Side-chain swaps in a nanobody against a RusA-like endonuclease

The starting design is a 119-residue nanobody with no well-defined place on its target, the Holliday junction resolvase RusA-like endonuclease from Actinomycetes. All structures and outcomes here come from computation, and none from experiment. Residues are numbered sequentially along each chain, without an antibody numbering scheme.

Target sequence: MTGHDLPGRHLVTLEVQGRPASYSSAAETPWKEAVRFAVAASGVLVVPRSPRFAVGIDFRTPAARNANEIWDLDNLVKPTLDALEGVFGFRQWKGSAQAADDRVDHLSASKRTVADGEPPGAIITIHVLGV

Starting design: QVKLEESGGGLVQAGRSLRLSCAASEHLSSLSIMGWFRQAPGKERESVAVIYISTGSTSYADSVKGRFTISRDNAKKTLYLQMNSLKPEDTAVYYCAAIGKSGYTYNSWGQGTQVTVSS

Computed backbone of the complex, before any changes:
Amino acid sequence: MTGHDLPGRHLVTLEVQGRPASYSSAAETPWKEAVRFAVAASGVLVVPRSPRFAVGIDFRTPAARNANEIWDLDNLVKPTLDALEGVFGFRQWKGSAQAADDRVDHLSASKRTVADGEPPGAIITIHVLGV
Amino acid sequence: QVKLEESGGGLVQAGRSLRLSCAASEHLSSLSIMGWFRQAPGKERESVAVIYISTGSTSYADSVKGRFTISRDNAKKTLYLQMNSLKPEDTAVYYCAAIGKSGYTYNSWGQGTQVTVSS
Repeated sequence: MTGHDLPGRHLVTLEVQGRPASYSSAAETPWKEAVRFAVAASGVLVVPRSPRFAVGIDFRTPAARNANEIWDLDNLVKPTLDALEGVFGFRQWKGSAQAADDRVDHLSASKRTVADGEPPGAIITIHVLGV
Repeated sequence: QVKLEESGGGLVQAGRSLRLSCAASEHLSSLSIMGWFRQAPGKERESVAVIYISTGSTSYADSVKGRFTISRDNAKKTLYLQMNSLKPEDTAVYYCAAIGKSGYTYNSWGQGTQVTVSS
């Protein structure tokens, strides 16, 4: 269902429901919380320490409400990746180390407007590289 | 860190119900996400049900949808798992777990409670 041809071995595919939000917008926090919930619901408890990742993100954005409403793809990606940060640097039983989320070596992203009756959200596909 | 303690496990006949409780040492508002996990002998631990504390949004493993319900009581600092129509394949040690408000991973875990479902 994703349109991405990601390298590596599939780890998880996440369905996130909610209105995607741009970096620095007032709606950023609710969107990050939705992504974090999808991660928690996936049951991924063991993410190999320090692997590299490929990430595909397919956003479904609401229809534009006026001619000036623009859903900039790069501005949607940033808060989404930030909300995945803990998964990629995962130490399941401790919170002592803060790893920068520079472990994503491959990123592919797309967006489209929702169809009639379709809820907004995203599909996020994560692969582990080098295995 | 919040301390979590499960109770309510035991031996139960297939088709019957059981309710698990998870007592937290702090008010649940200090947490972002709580969940129930289970591990059967020889298998990896798996997610059963999760709840986002601020909104009450829930999600379930496909194998338990329609049979299990996660809920919480903020006044009692307690998370629940209502398990109906139990099956032998639900036999496992059940764990309560939580992600703190500023956390990204399940960093608080209970000791586990055994659930055994006989045919």

The first variant has histidine in place of the binder's Val50, a CDR2 residue with no assignable partner. Its affinity probably sinks below that of the starting design, which stays the running best. The polar ring brings no settled pose, so contacts cannot explain the decline.

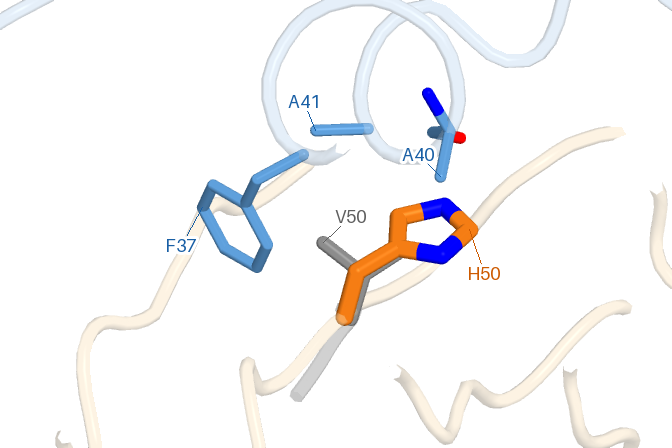
Histidine (orange) in place of Val50 (gray), with target Phe37, Ala40 and Ala41 (blue). In every panel, a dashed line is a polar contact in that particular model; the text goes by what most predictions agree on, which may be fewer bonds.

The next has isoleucine in place of Tyr106 in CDR3, also without known contacts. The model suggests that this leaves affinity lower than before. An aromatic ring and a hydroxyl are gone, but the placement remains too uncertain to show what either offered.

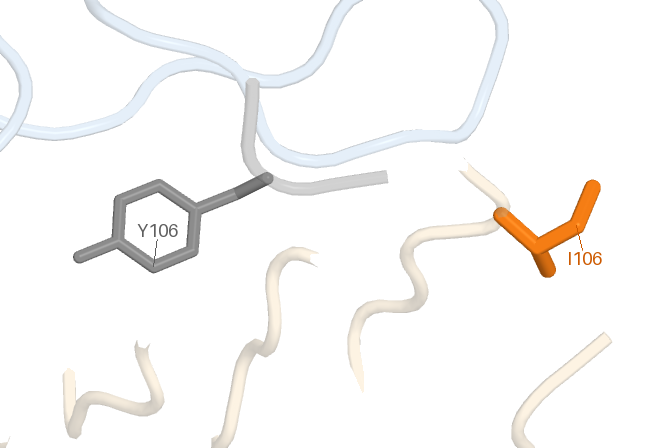
Isoleucine in place of Tyr106, overlaid on the variant's pose, with no target residue close enough to draw.

Serine in place of Tyr104 comes with arginine in place of Tyr106, neither tyrosine having a defined partner. This mutant should bind less avidly than the running best. It trades two CDR3 rings for polar side chains and still finds no reliable position.

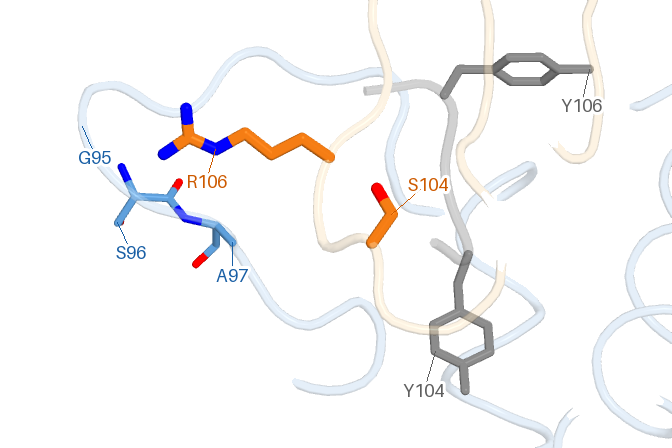
Serine at 104 and arginine at 106, overlaid on the variant's pose, with target Gly95, Ser96 and Ala97.

Glutamine in place of Ile33 in CDR1 is paired with serine in place of Asn107 in CDR3, both sites lacking known contacts. Affinity probably falls below the running best. No dependable interface emerges to reveal which swap matters.

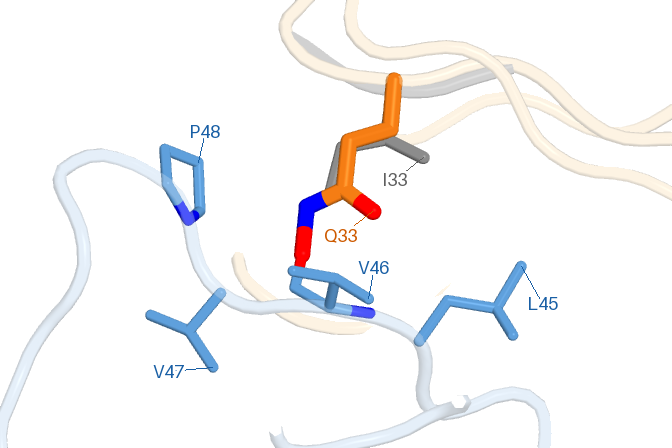
Glutamine in place of Ile33, overlaid on the variant's pose, with target Leu45, Val46, Val47 and Pro48.

Another variant has isoleucine in place of both Val50 and Ser59, glutamine in place of Gly103 and tryptophan in place of Tyr106, none with an established partner. The model suggests lower affinity than before. The added bulk in CDR2 and CDR3 leaves the pose unresolved and the cause unknown.

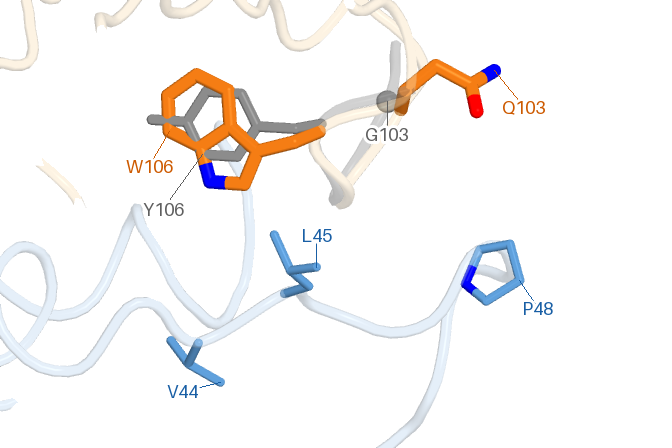
Tryptophan at 106 and glutamine at 103, overlaid on the variant's pose, with target Val44, Leu45 and Pro48.

Valine in place of Ser59 makes one CDR2 site, so far without defined contacts, more hydrophobic. This mutant should bind less avidly than the running best. It too lacks a trustworthy pose from which to read a reason.

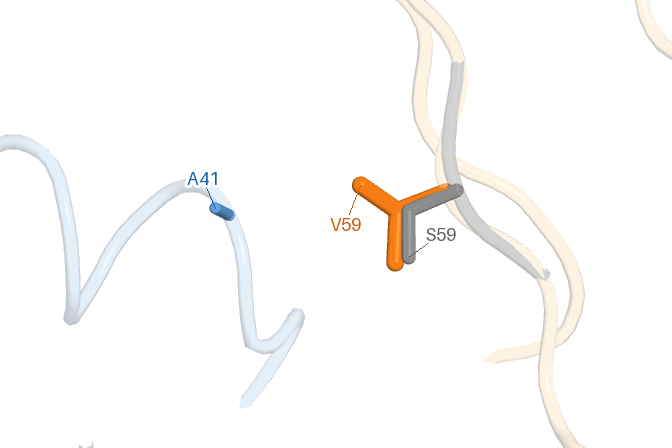
Valine in place of Ser59, overlaid on the variant's pose, with target Ala41.

Arginine in place of Ser57 alters another CDR2 residue with no assignable partner. Affinity probably rises far above that of the starting design, and this variant becomes the running best. The nanobody now settles against a target helix, with Arg57 lying on the target's Phe37 and hydrogen bonding to the backbone of its Gln17. Arginine's length and flat, hydrogen-donating tip plausibly let it join two sites that serine cannot span.

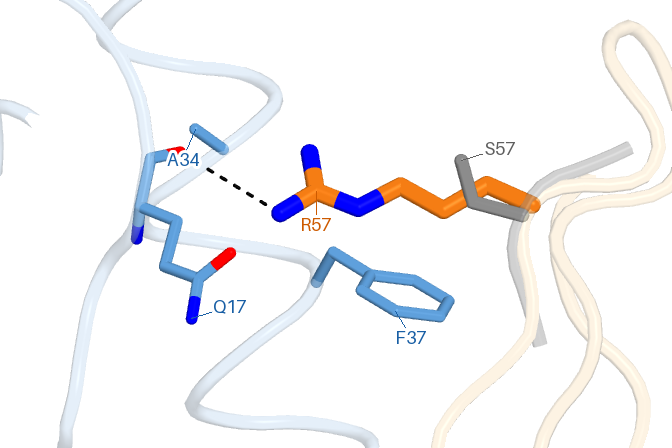
Arginine in place of Ser57, with target Gln17, Ala34 and Phe37.

The next variant has leucine in place of Ile33, valine in place of Thr58, proline in place of Ser59 and phenylalanine in place of Tyr106. On the target, Ile33 rests against Phe37 and Ala40, Thr58 grazes Phe37, Ser59 leans on that ring, and Tyr106 meets Ala40 and hydrogen bonds to its backbone. The model suggests that these swaps leave affinity far lower, and they are dropped. The defined pose disappears. Proline may distort the CDR2 strand, or the loss of the tyrosine hydroxyl may cost a bond, but the effects cannot be separated.

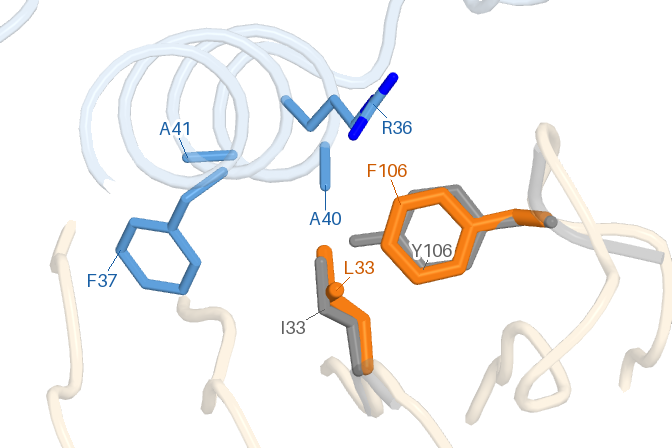
Leucine at 33 and phenylalanine at 106, laid onto the earlier pose, with target Arg36, Phe37, Ala40 and Ala41.

Serine in place of Tyr52 comes with arginine in place of Thr55, both in CDR2. Tyr52 lies against the target's Glu33 and Phe37, while Thr55 has no lasting contact. The mutant should bind more avidly than the running best, and it takes over. Ser52 still meets the target's Phe37, and Arg55 just reaches its Glu33. Less crowding and a positive charge near the glutamate could each help, though neither swap is tested alone.

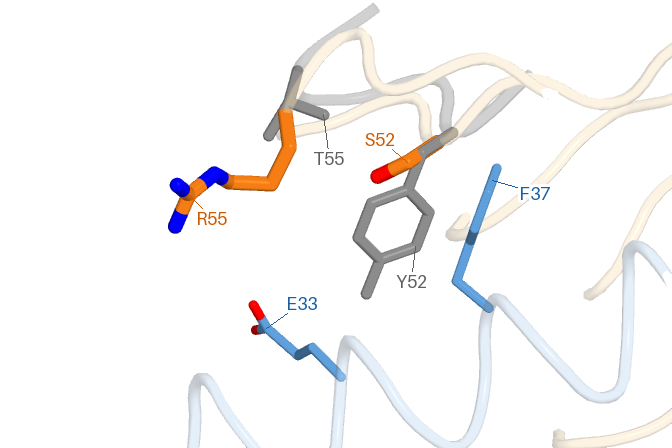
Serine in place of Tyr52 and arginine in place of Thr55, with target Glu33 and Phe37.

Phenylalanine in place of Ile33 enlarges the CDR1 side chain that touches the target's Phe37 and Ala40. Affinity probably stays level with the running best, so the swap is set aside. The ring keeps both partners and adds the target's Glu33 and Arg36, while the binder's Ser52 gains a hydrogen bond to Glu33 and its Arg55 presses closer to that glutamate. The wider contact brings no clear predicted benefit, for reasons the structure does not show.

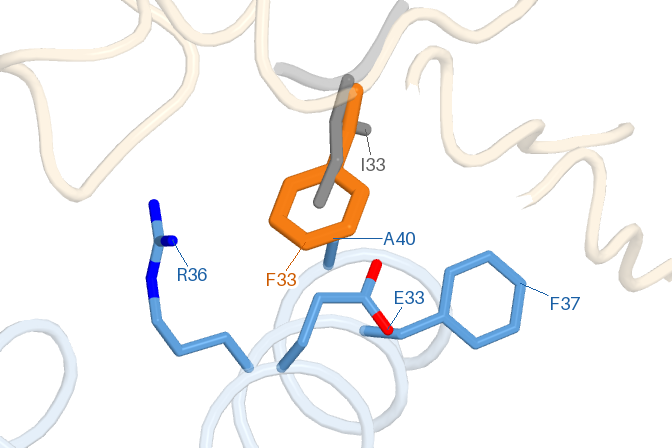
Phenylalanine in place of Ile33, with target Glu33, Arg36, Phe37 and Ala40.

Phenylalanine in place of Ile33 returns alongside isoleucine in place of Thr58, tyrosine in place of Gly103 and phenylalanine in place of Tyr104. Ile33 has the same partners as before, Thr58 skims the target's Phe37, Gly103 makes no steady contact, and Tyr104 sits against the target's Arg36, Glu85 and Phe90. The model suggests higher affinity than before, and all four swaps enter the running best.

Phe104 keeps the tyrosine's partners and adds the target's Ala97. Phe33 again spreads along the helix, Ser52 bonds to the target's Glu33, and Arg55 lies against its Pro30 and Glu33. Ile58 and Tyr103 gain no contacts. Since Phe33 alone makes little difference, the gain seems to need at least one of the other swaps. A ring without a hydroxyl may fit better at 104, but that is not isolated.

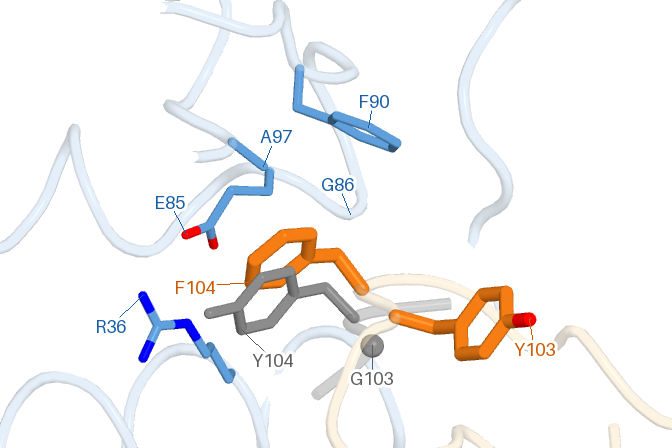
Phenylalanine in place of Tyr104 and tyrosine in place of Gly103, with target Arg36, Glu85, Gly86, Phe90 and Ala97.

Glycine in place of Phe33 is combined with lysine in place of Ile99 in CDR3. Phe33 covers the target's Glu33, Arg36, Phe37 and Ala40, and Ile99 brushes Ala40. This mutant should bind far less avidly than the running best and is discarded. It no longer holds a definite pose. Glycine may leave a hollow over the helix, and lysine may bring an unpaired charge to a nonpolar spot.

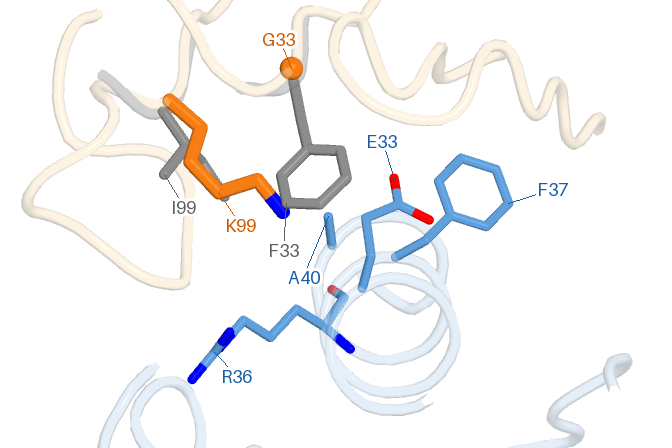
Glycine at 33 and lysine at 99, laid onto the earlier pose, with target Glu33, Arg36, Phe37 and Ala40.

Histidine in place of Ser54 changes a CDR2 residue in faint contact with the target's Glu33. Affinity probably stays level with the running best, which keeps its serine. The histidine finds no lasting partner, suggesting that this position lies at the rim and contributes little.

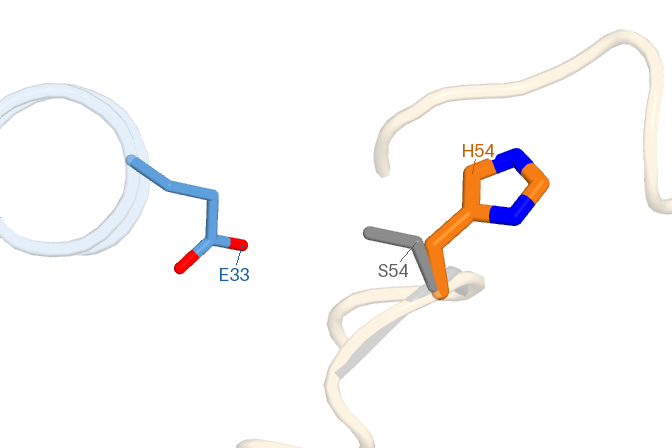
Histidine in place of Ser54, with target Glu33.

The next variant has isoleucine in place of Phe33, glycine in place of Arg55, phenylalanine in place of Arg57 and lysine in place of Tyr106. On the target, Phe33 covers the helix, Arg55 meets Pro30 and Glu33, and Tyr106 bonds to the Ala40 backbone. Arg57 by now forms a salt bridge with the target's Glu33 and touches its Ala34, besides holding Gln17 and Phe37. The model suggests far lower affinity, and the running best stands.

The nanobody shifts. Ile33 touches only the target's Arg36 and Phe37, Gly55 bonds to Glu33 through its own backbone, Phe57 retains only Phe37, and Lys106 drifts toward Ala97. The binder's Ser47 and Val50 lose the target's Ala41, and new bonds from its Ser32 to the target's Glu33 and Arg36 do not appear to compensate. Isoleucine served adequately at 33 earlier, so the loss of the arginines or the tyrosine is the likelier cause.

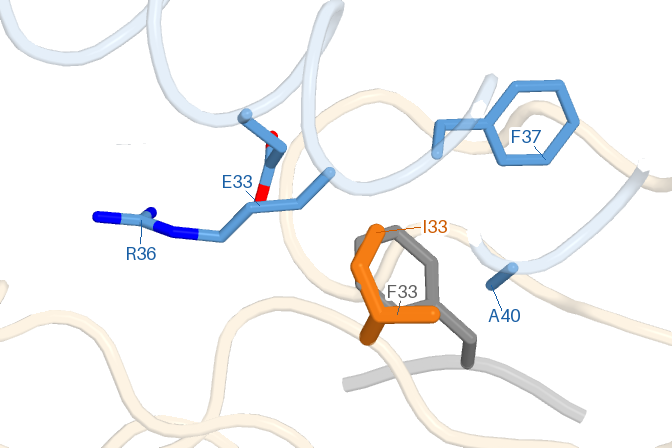
Isoleucine in place of Phe33, with target Glu33, Arg36, Phe37 and Ala40.

Tyrosine in place of Ser52 comes with threonine in place of Ser59, glutamine in place of Phe104 and leucine in place of Tyr106. Both serines touch the target's Phe37, and Ser52 also bonds to its Glu33. Phe104 occupies the target patch around Phe90, and Tyr106 holds Ala40. The mutant should bind far less avidly than the running best and is not kept. Its placement becomes uncertain. Tyr52 was compatible with a settled pose earlier, so suspicion falls more on the two lost CDR3 rings, without ruling out the other swaps.

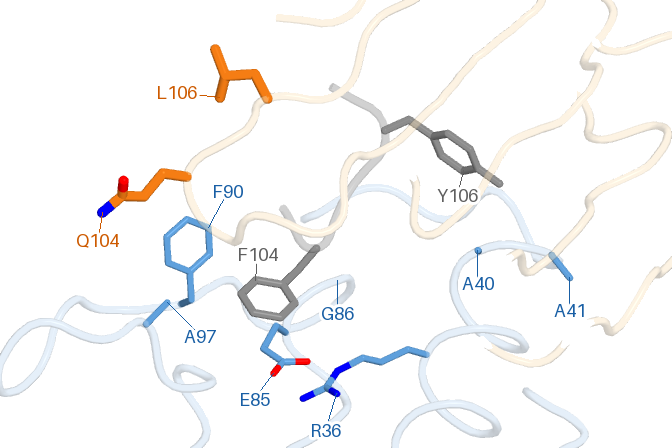
Leucine at 106 and glutamine at 104, laid onto the earlier pose, with target Arg36, Ala40, Ala41, Glu85, Gly86, Phe90 and Ala97.

Proline in place of Phe33 is paired with phenylalanine in place of Thr105. Phe33 spans the helix face, and Thr105 in CDR3 nestles against the target's Val46 and Gly86. Affinity probably sinks far below the running best, which is retained. Phe105 reaches the target's Val39, Val47, Gly86 and Val87, and the binder's Trp109 picks up Leu45. However, Pro33 touches only Ala40, and both Ser52 and Arg57 lose their polar links to the target's Glu33. The new hydrophobic contacts apparently cannot repay these losses, though either swap could be responsible.

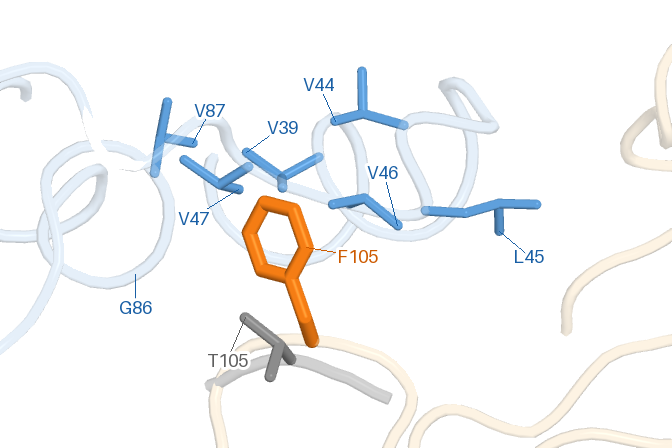
Phenylalanine in place of Thr105, with target Val39, Val44, Leu45, Val46, Val47, Gly86 and Val87.

The best design overall carries the swaps to Phe33, Ser52, Arg55, Arg57, Ile58, Tyr103 and Phe104. It has a well-defined modelled interface and is predicted to bind far more strongly than the starting design.

Final design: QVKLEESGGGLVQAGRSLRLSCAASEHLSSLSFMGWFRQAPGKERESVAVISISRGRISYADSVKGRFTISRDNAKKTLYLQMNSLKPEDTAVYYCAAIGKSYFTYNSWGQGTQVTVSS

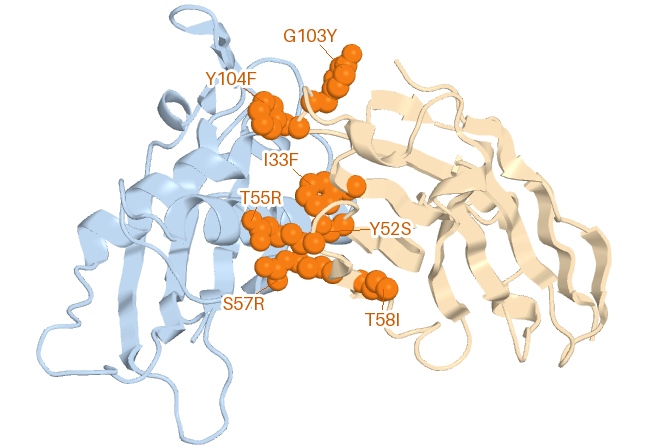
The final complex, with the target pale blue, the binder pale orange and side chains that differ from the start as orange spheres.

The predictions favor a binder that covers the helix face around the target's Phe37 and Ala40 and meets its Glu33 with positive charge and hydrogen bonds. The clearest preference is arginine at binder position 57, reaching the target's Phe37, Glu33 and Gln17 backbone. Beside it, they favor a small serine at 52 together with arginine at 55, and a substantial hydrophobic residue at 33, either isoleucine or phenylalanine. In CDR3 they favor an aromatic ring at 104 against the target's Arg36 and Phe90, and tyrosine at 106 bonding to its Ala40 backbone. The binder's Ser47, Val50, Ser59 and framework Phe37 complete the surface, while position 54 appears to matter little.

Every variant that replaces Tyr106 or Ser59 fares worse in the model, although most carry other swaps too. With the same caution, the predictions argue against glycine or proline at 33, polar residues at 104, removing the CDR2 arginines, and adding hydrophobic contacts at the expense of the bonds to the target's Glu33.